# An antibody Fv against an anti-sigma factor antagonist, one mutant at a time

The surface we are looking at belongs to an anti-sigma factor antagonist. Our binder, an antibody Fv, covers two helical stretches and the loops beside them. Leucines, valines and phenylalanines give this patch a hydrophobic character, with polar and charged side chains set among and around them.

Here is the target: MERPELSIAVQRTADEAVVTLVGEIDMLTAARLSSTVNELLTDPPPRIVLDLAGVTFCDSQGLGTLVVLSRKASHSRSPLILTNVGDFLLRVLDITGLRSALMVRNEQSAG

And here is the starting Fv: VH: QVQLVQSGAEVKKPGASVKVSCKASGYTFTGYFHHWVRQAPGQGLEWMGYIFAFIDLTKYNEKFRGKATMTSDTSASTAYMELSSLRSDDTAVYYCARQDDRRLDLKYWGQGTTVTVSS VL: DIVMTQSPSTLSASVGDRVTITCKASQDLSYYLAWYQQKPGKAPKLLISDKGKRQSGVPSRFSGSGSGTEFTLTISSLQPDDFATYFCQQIKEAPLTFGQGTKLEIK

This is the structural model for those sequences.
């Protein structure tokens, strides 16, 4: 199969869990992302940071999954913060009005 | 292959309602935005709204709020649009359309459903 | 609502002509505009997606350009199959409004 995979790396500290994603978030890979975040929420960190810089594609199912996970994280008092969100997802969030329902921090820190 | 097949033409009297269906195949229905677009005879295209079934989200063009109700049946991979209190100026072709895989452009279109409202 | 204004409303041209259709937006769209072709009795067909990307199967004589508030669709050498109505659509914010259309007729 030539379908890209999703690699997920978790680095947890006392202040946060950083979840670094590389690849595509779609129907076939979203389950692994959900499982990872749900496991973190069994012992919730103060916050979860999803680093999307390595995400080369995220479709509408990827968006739906992120919204669902954000809702679950908020209920566990472990806010889900999205970083390096690509143009497609930003535009869809703006069109749907869901930008305010997610915490998006697209910061260009390259110096 | 992505396919959208709409229900057949309807002739209705003023005051009636109609429910147009749009059956999807060749993809996972809940993963995409499905739009409704209307075209009155000899006129341009009007965006009516969309539904995104994954999170049960609907968005209406305010012009059609109260006139159109968009729903879906995910087990049947089918989007619906119901038009209520029909008037003669509701006579139009109603299209369903699906976004592109990677963009919000309307790449895949149903064949259209003609709704005619006459006395 | 973002108002999309196409010009001209009707364009008469001959096979082989270069034609240009303009779409102006009431607000900055960045690159979020698409072009569609529609023939009588048929559903619209996506020609050019946002950022001017020509769709698979669309002849290279079709090109889209522009950003911000002014966009153009150009057909470099008109063919008989190109006589149709053309619509722009902004895809930046709901309601996702269309231009009123440009009917391209044989001269």
């Amino acid at each position: 199969m030539e379908r890209p995979e999703l690699s997920i790396a978790v680095q947890r500290t006392a202040d946060e869990a950083v979840v670094t994603l590389v690849g595509e978030i779609d129907m076939l890979t979203a389950a692994r992302l959900s499982s990872t975040v749900n496991e973190l929420l069994t012992d919730p960190p103060p916050r979860i940071v999803l680093d999307l810089a390595g995400v080369t594609f995220c479709d509408s199912q990827g968006l739906g999954t992120l919204v669902v996970l954000s809702r679950k994280a908020s209920h566990s008092r472990s806010p889900l913060i999205l970083t390096n969100v690509g143009d497609f997802l930003l535009r869809v969030l703006d069109i749907t009005g869901l930008r305010s329902a997610l915490m998006v921090r697209n910061e260009q820190s390259a110096g | 292959q992505v396919q959208l097949v709409q229900s057949g033409a309807e002739v209705k009297k003023p005051g009636a309602s109609v429910k147009v269906s749009c059956k999807a195949s060749g993809y996972t229905f809940t993963g995409y935005f499905h739009h409704w677009v209307r075209q009155a005879p000899g006129q341009g295209l009007e965006w009516m709204g969309y539904i995104f079934a994954f999170i049960d989200l609907t968005k209406y063009n305010e012009k059609f709020r109260g006139k159109a109700t968009m729903t879906s049946d995910t087990s049947a991979s089918t989007a619906y649009m119901e038009l209520s209190s029909l008037r003669s100026d509701d006579t139009a072709v109603y299209y369903c359309a699906r976004q592109d895989d990677r963009r919000l452009d309307l790449k895949y279109w149903g064949q259209g459903t003609t709704v005619t409202v006459s006395s | 609502d973002i108002v999309m204004t196409q010009s001209p409303s009707t364009l008469s041209a001959s096979v082989g002509d270069r034609v240009t259709i303009t779409c102006k937006a009431s607000q900055d769209l960045s690159y979020y505009l698409a072009w569609y072709q529609q023939k009588p009795g048929k559903a619209p067909k996506l020609l050019i997606s946002d950022k001017g990307k020509r769709q698979s199967g669309v002849p290279s004589r079709f090109s889209g350009s522009g950003s911000g508030t002014e966009f153009t669709l150009t057909i470099s050498s008109l063919q008989p199959d190109d006589f149709a109505t053309y619509f722009c659509q902004q895809i930046k914010e709901a309601p996702l409004t269309f231009g009123q259309g440009t009917k391209l007729e044989i001269k």

Every structure and binding effect you will meet is computed, and none has been measured. Numbering runs sequentially along each chain, without an antibody scheme. I call the binder's residues heavy or light, and all others are the target's. Each mutant is built on, and compared with, the best design so far, which I call the parent.

## Heavy Phe54→Ser

We begin in CDR-H2, where heavy Phe54 lies against Gln61, Gly64 and Val68 on a target helix. The replacement trades its aromatic ring for a small, polar serine.

The mutant ranks far worse, and we keep the starting design. It cannot be placed on the target with confidence, so there are no new contacts to inspect. Losing a ring that covers the helix is a plausible cost, at least in this parent.

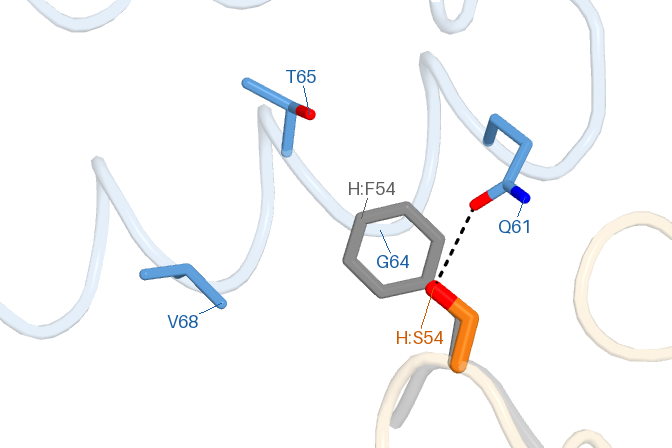
Heavy Phe54→Ser, with the old side chain in gray, the new one in orange, and target Gln61, Gly64, Thr65 and Val68 in blue. In every panel, a dashed line is a polar contact in that particular model; the text goes by what most predictions agree on, which may be fewer bonds.

## Heavy Phe54→Ser and heavy Gln99→Leu

Now take the same serine and add a replacement in CDR-H3. Heavy Gln99, which hydrogen-bonds to target Ser60, becomes leucine.

Together they are predicted to improve binding, and both go into the new parent. Heavy Ser54 only grazes Gln61, and heavy Leu99 hardly reaches Ile95. Around them, heavy Ile55 gains Val68, heavy Asp101 comes against the like-charged Asp59, and heavy Tyr50 loses its hydrogen bond to the Ile95 backbone.

Since the serine alone does so poorly, the leucine makes the difference in this background. Its own contacts do not explain why; perhaps it lets the loops settle differently.

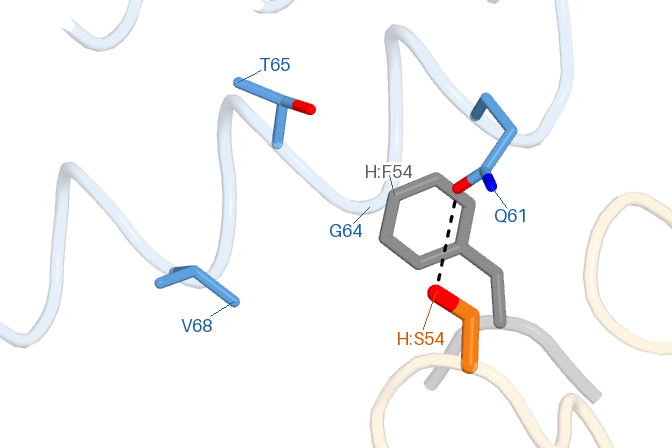
Heavy Phe54→Ser in the double mutant, beside target Gln61, Gly64, Thr65 and Val68.

## Light Glu93→Arg

Over in CDR-L3, light Glu93 rests against target Asp94, one acid beside another. Arginine reverses the binder's charge there.

Predicted affinity is about the same, so the parent stays. The arginine still touches Asp94, and light Lys92 gains a backbone-to-backbone hydrogen bond with Ile95, while heavy Arg102 loses its salt bridge to Glu24. The gain and the loss may offset each other.

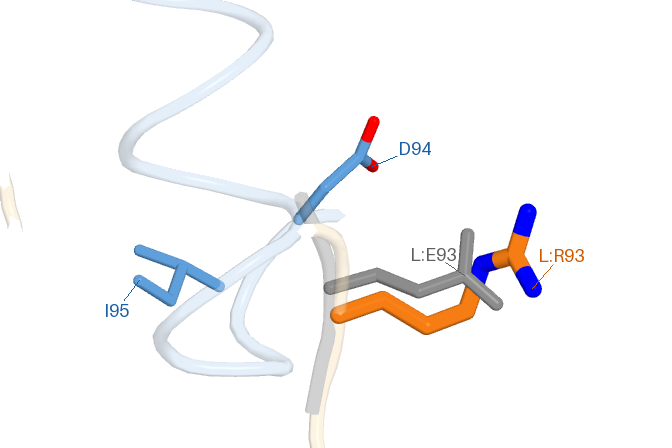
Light Glu93→Arg next to target Asp94 and Ile95.

## Heavy Arg102→Leu

In the parent, heavy Arg102 pairs with target Glu24 and leans on Phe57. Leucine offers a hydrophobic side chain with less reach and no charge.

Predicted affinity is far lower, and we keep the arginine. No reliable arrangement of the complex emerges. Arginine probably suits this spot because it can both meet an acid and lie along a ring. The salt bridge is unlikely to be the whole story, since the previous mutant loses it at no overall cost.

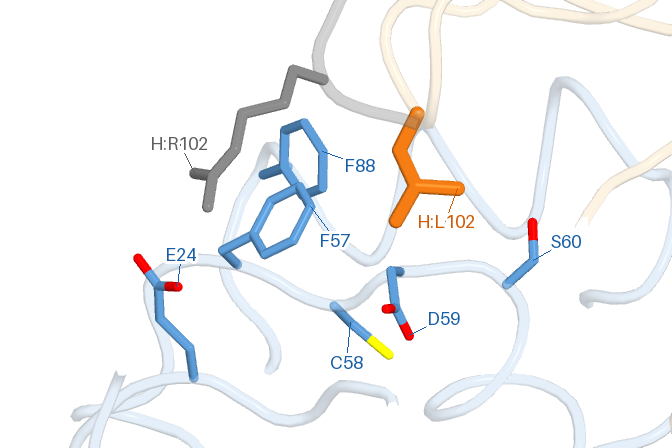
Heavy Arg102→Leu, overlaid on the parent's pose, near target Glu24, Phe57, Asp59 and Phe88.

## Light Ile91→His and light Glu93→Lys

Light Ile91 hydrogen-bonds through its backbone to target Arg91, and light Glu93 touches target Asp94. They become histidine and lysine, respectively.

This mutant ranks worse and is set aside. Both contacts survive, the histidine adds a hydrogen bond to Arg91, light Asp50 forms a salt bridge with that same arginine, and heavy Phe33 reaches Leu98. However, heavy Ile55 leaves Gly64, and heavy Asp101 loses its bond to the Ser60 backbone. Those losses may outweigh the gains, though we cannot say which replacement is responsible.

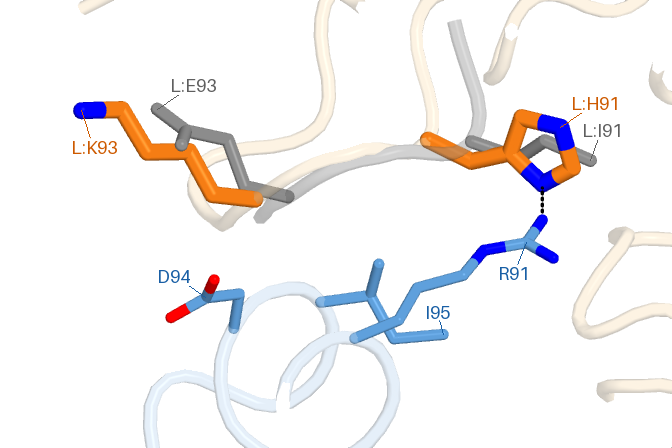
Light Ile91→His and light Glu93→Lys with target Arg91, Asp94 and Ile95.

## Heavy Tyr50→Ala

Heavy Tyr50 sits against target Thr96 and hydrogen-bonds to its backbone. Alanine cuts the side chain back to a methyl group.

The replacement is predicted to impair binding, so the tyrosine stays. Alanine makes no lasting contact with the target, and heavy Ile55 loses Val68. Tyrosine seems to be useful because its ring spans the gap and delivers a hydroxyl to the target's backbone.

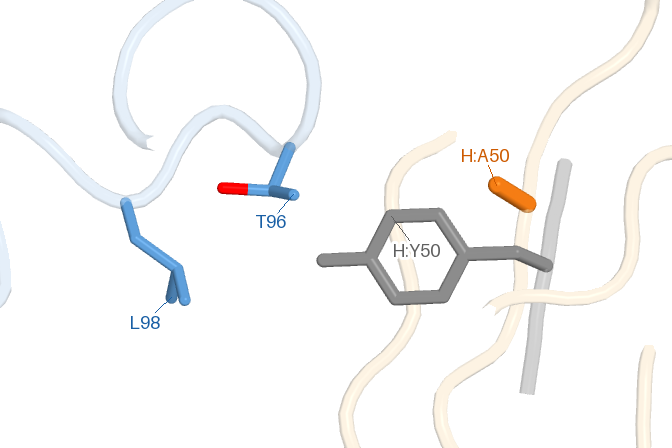
Heavy Tyr50→Ala beside target Thr96 and Leu98.

## Heavy Phe33→Met and heavy Asp101→Ser

Heavy Phe33, in CDR-H1, contacts Ser60, Leu63 and Thr96. Heavy Asp101 touches Asp59 and Ser60, hydrogen-bonding to the latter's backbone and side chain. Here the ring becomes a flexible methionine and the acid a shorter serine.

The pair ranks far worse, and neither is kept. The modelled complex is too uncertain to read contacts from. Disturbing both neighbours of Ser60 at once may be the trouble, but their effects cannot be separated.

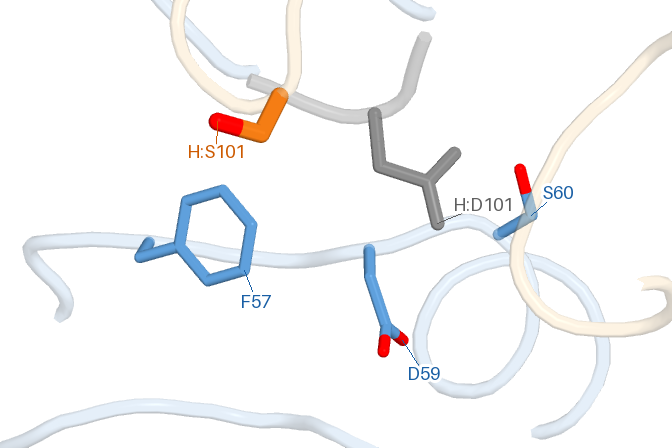
Heavy Asp101→Ser near target Phe57, Asp59 and Ser60.

## Heavy Arg102→Pro and light Tyr32→Leu

Heavy Arg102, the partner of Glu24 and Phe57, now becomes proline. Alongside it, light Tyr32, which lies against target Arg91, becomes leucine.

Predicted affinity is much lower, and the parent is unchanged. Again we get no trustworthy placement. Proline removes the charge and constrains the backbone, which could distort CDR-H3, although the light-chain replacement may contribute too.

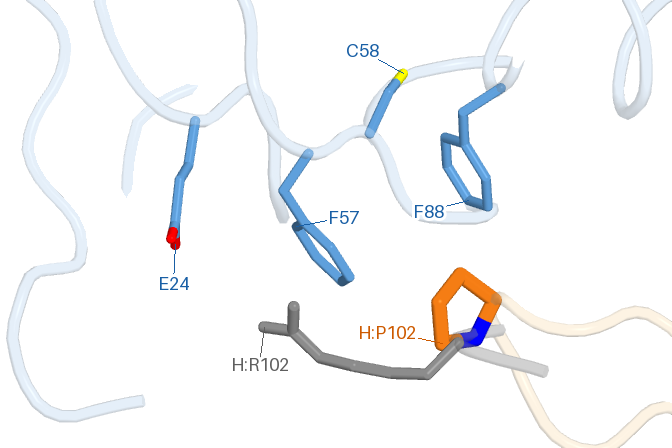
Heavy Arg102→Pro with target Glu24, Phe57, Cys58 and Phe88.

## Heavy Phe33→Trp

Back to heavy Phe33 and its contacts with Ser60, Leu63 and Thr96. Tryptophan enlarges the ring and brings a hydrogen-bond donor.

It ranks worse, and we leave it behind. The tryptophan keeps those contacts, adds Leu98 and hydrogen-bonds to Ser60, as does the backbone of heavy Gly31. But heavy Asp101 loses its bond to the Ser60 backbone, just as in the histidine and lysine mutant. My reading is that the larger ring disturbs a better arrangement around that serine.

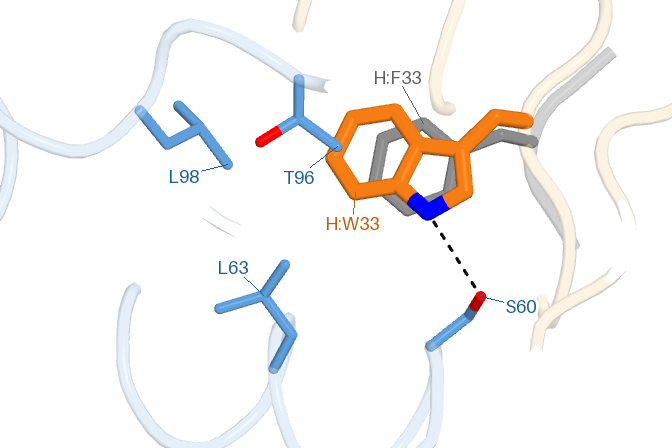
Heavy Phe33→Trp among target Ser60, Leu63, Thr96 and Leu98.

## Heavy Leu57→Asp and heavy Arg102→Ala

Heavy Leu57 touches target Leu98 and becomes aspartate. Heavy Arg102, at Glu24 and Phe57, is trimmed to alanine.

The combination is predicted to impair binding and is not carried forward. The aspartate still meets Leu98, while the alanine has no salt bridge and only brushes Phe57 and Phe88. Elsewhere, heavy Phe33 and heavy Ile55 gain Leu98, the latter loses Val68, and light Asp50 pairs with Arg91. A charge against a hydrophobic residue could be costly, and so could the missing arginine.

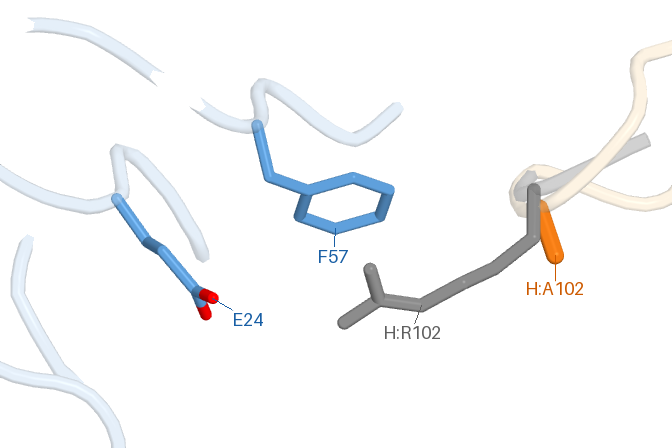
Heavy Arg102→Ala facing target Glu24 and Phe57.

## Heavy Phe33→Ile

Suppose heavy Phe33, still against Ser60, Leu63 and Thr96, becomes a smaller, branched isoleucine.

Predicted affinity is higher, and this is our new parent. Of those contacts the isoleucine keeps only Ser60, but look at heavy Phe52, which now reaches Leu63 and Leu98. The smaller side chain probably makes room for that ring to settle onto the target's leucines. So a residue can touch less of the target while the design as a whole ranks better.

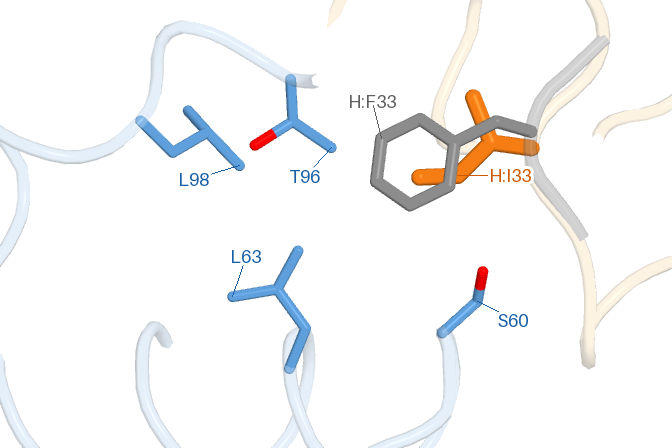
Heavy Phe33→Ile among target Ser60, Leu63, Thr96 and Leu98.

## Heavy Leu104→Ile

Heavy Leu104, in CDR-H3, nestles against Phe88, Arg91 and Val92. Isoleucine has the same atoms, with the branch moved closer to the backbone.

This is predicted to impair binding severely, so leucine stays. Isoleucine holds Phe88 and Val92 but exchanges Arg91 for Ile95, and heavy Lys59 loses contact with Gly97. Exact shape appears to matter here, although such modest shifts hardly explain the size of the drop.

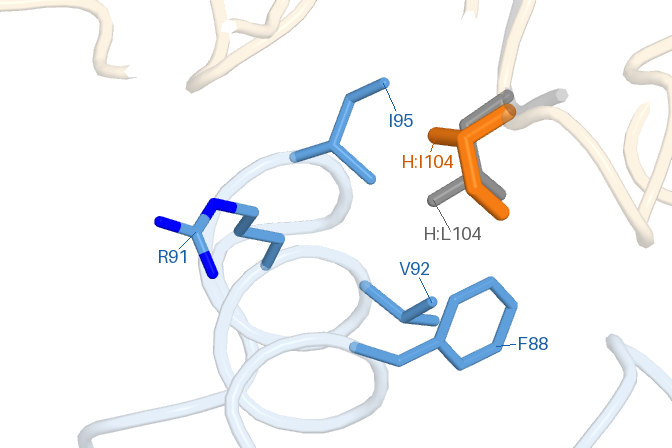
Heavy Leu104→Ile with target Phe88, Arg91, Val92 and Ile95.

## Light Ala94→Trp

Light Ala94 shares a backbone-to-backbone hydrogen bond with target Asp94. Tryptophan adds a large ring system to this small residue.

The mutant ranks about level with the parent, which we keep. The backbone bond remains, the ring meets Thr96 and Gly97, and heavy Leu104 gains Ile95. There is evidently room for a larger side chain, but the contacts do not say why filling it this way brings no benefit.

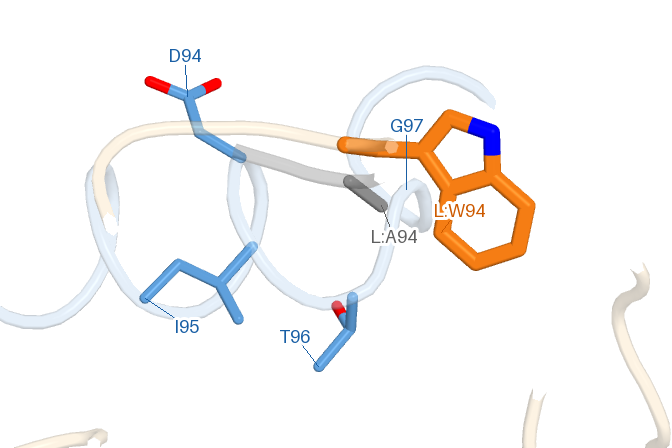
Light Ala94→Trp beside target Asp94, Ile95, Thr96 and Gly97.

## Light Ala94→Leu

The same light Ala94, with its backbone bond to target Asp94, now becomes leucine.

This one ranks better and becomes the parent. The backbone bond goes, as does the contact between light Glu93 and Asp94. In exchange, leucine lies across Ile95, Thr96 and Gly97, and the backbone of heavy Ile55 gains a hydrogen bond to Arg71. Unlike tryptophan, leucine itself touches Ile95, so a better hydrophobic fit is a likely reason.

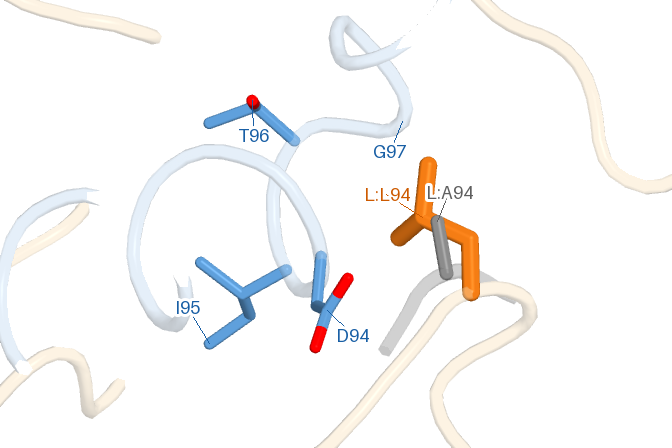
Light Ala94→Leu beside target Asp94, Ile95, Thr96 and Gly97.

## Heavy Ile33→Tyr and heavy Phe52→Leu

Heavy Ile33 touches Ser60, while heavy Phe52 covers Ser60, Leu63, Gly64 and Leu98. Making them tyrosine and leucine moves the aromatic ring from one position to the other.

Predicted affinity hardly changes, and the parent stands. Tyrosine reaches Ser60, Leu63 and Thr96, and leucine keeps Leu63 and Gly64. Nearby, heavy Thr28 meets Met27, heavy Thr30 bonds to Gln61, and the heavy Tyr32 backbone bonds to Ser60. Meanwhile heavy Ile55 loses Arg71, and heavy Asp101 parts from Asp59. The two positions may share a space that accepts one ring and one aliphatic side chain in either order.

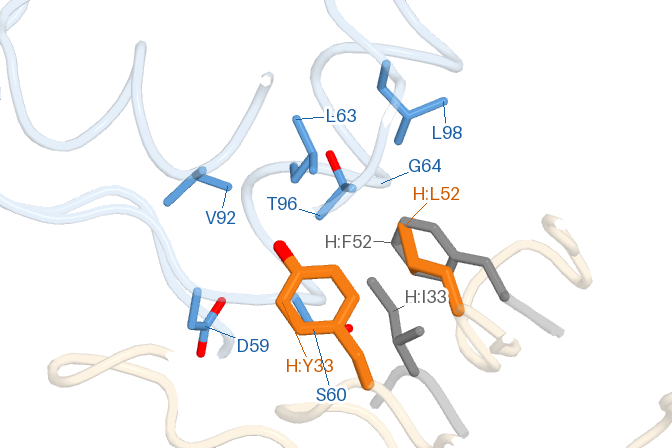
Heavy Ile33→Tyr and heavy Phe52→Leu near target Ser60, Leu63, Gly64, Thr96 and Leu98.

## Heavy Asp101→Asn

Heavy Asp101 hydrogen-bonds to Ser60 while sitting close to the negative Asp59. Asparagine has nearly the same shape without the charge.

The ranking is essentially unchanged, so we retain aspartate. Asparagine still touches Asp59 and bonds to both the backbone and side chain of Ser60. Heavy Ile55 gains Val68 and loses its bond to Arg71. This suggests that hydrogen bonding matters more here than charge.

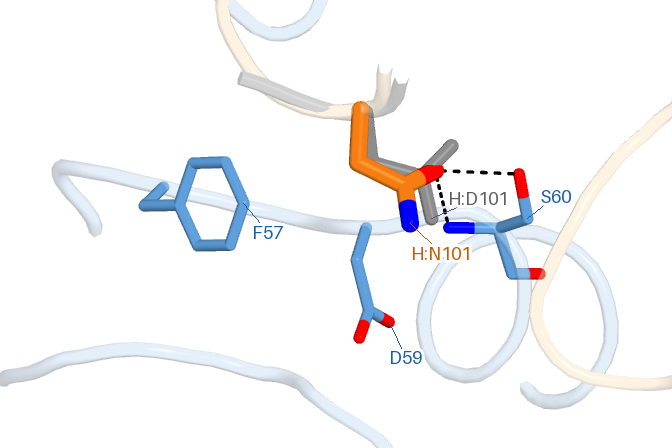
Heavy Asp101→Asn near target Phe57, Asp59 and Ser60.

## Light Tyr32→Asp

Light Tyr32, in CDR-L1, lies against target Arg91. Aspartate offers that arginine an opposite charge instead of a ring.

Predicted binding stays about where it was, and the replacement is not adopted. A salt bridge does form, but the backbone of light Ile91 loses its hydrogen bond to the same arginine. One way of holding Arg91 seems to substitute for another.

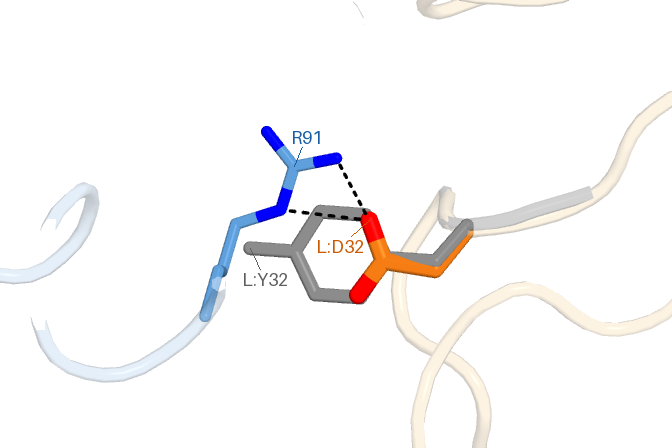
Light Tyr32→Asp next to target Arg91.

## Light Tyr32→Gln

Light Tyr32, still against Arg91, can also become glutamine, which is polar and uncharged.

This mutant ranks alongside the parent, and tyrosine stays. Glutamine touches Arg91 and light Asp50 forms a salt bridge to it, while the bond from light Ile91 is lost again. The arginine apparently accepts several arrangements about equally.

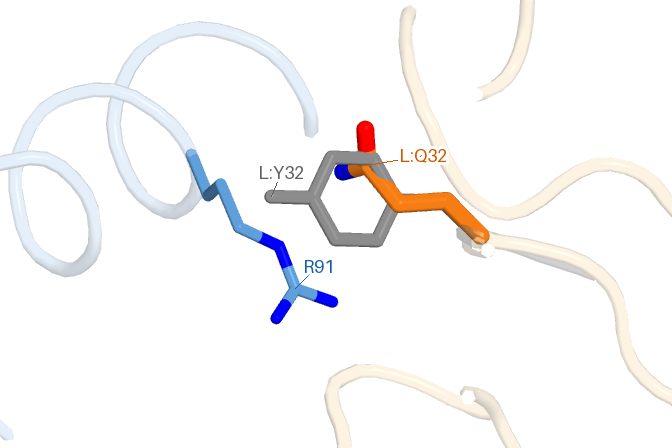
Light Tyr32→Gln next to target Arg91.

## What this target wants from a binder

The best design overall carries heavy Phe33→Ile, heavy Phe54→Ser, heavy Gln99→Leu and light Ala94→Leu. It ranks far better than the start, and its interface is predicted with confidence.

Here is its sequence: VH: QVQLVQSGAEVKKPGASVKVSCKASGYTFTGYIHHWVRQAPGQGLEWMGYIFASIDLTKYNEKFRGKATMTSDTSASTAYMELSSLRSDDTAVYYCARLDDRRLDLKYWGQGTTVTVSS VL: DIVMTQSPSTLSASVGDRVTITCKASQDLSYYLAWYQQKPGKAPKLLISDKGKRQSGVPSRFSGSGSGTEFTLTISSLQPDDFATYFCQQIKELPLTFGQGTKLEIK

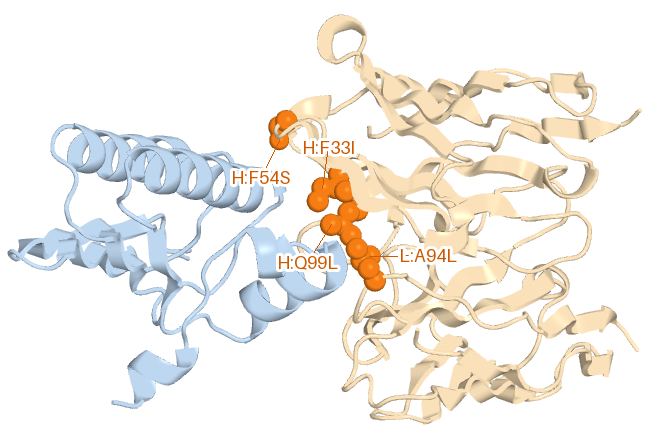
The whole final complex, with the target in pale blue, the binder in pale orange, and the side chains that differ from the start as orange spheres.

The predictions favor hydrophobic side chains of the appropriate shape: leucine at heavy 104 against Phe88, Arg91 and Val92, and leucine at light 94 across Ile95, Thr96 and Gly97. Around Ser60 and Leu63, they favor one ring and one aliphatic side chain shared between heavy 33 and heavy 52. Serine at heavy 54 is supported only together with leucine at heavy 99.

For the polar contacts, they favor arginine at heavy 102 for Glu24 and Phe57, tyrosine at heavy 50 for Thr96, and aspartate or asparagine at heavy 101 to hydrogen-bond with Ser60. Light 32 and light 93 are more tolerant, and a complementary charge alone brings no predicted gain at either.

They argue against shortening heavy Arg102 or heavy Tyr50, moving the branch of heavy Leu104, or placing tryptophan at heavy 33. And they give us reason to be wary of added contacts that come at the expense of the hydrogen bond to the target's Ser60 backbone.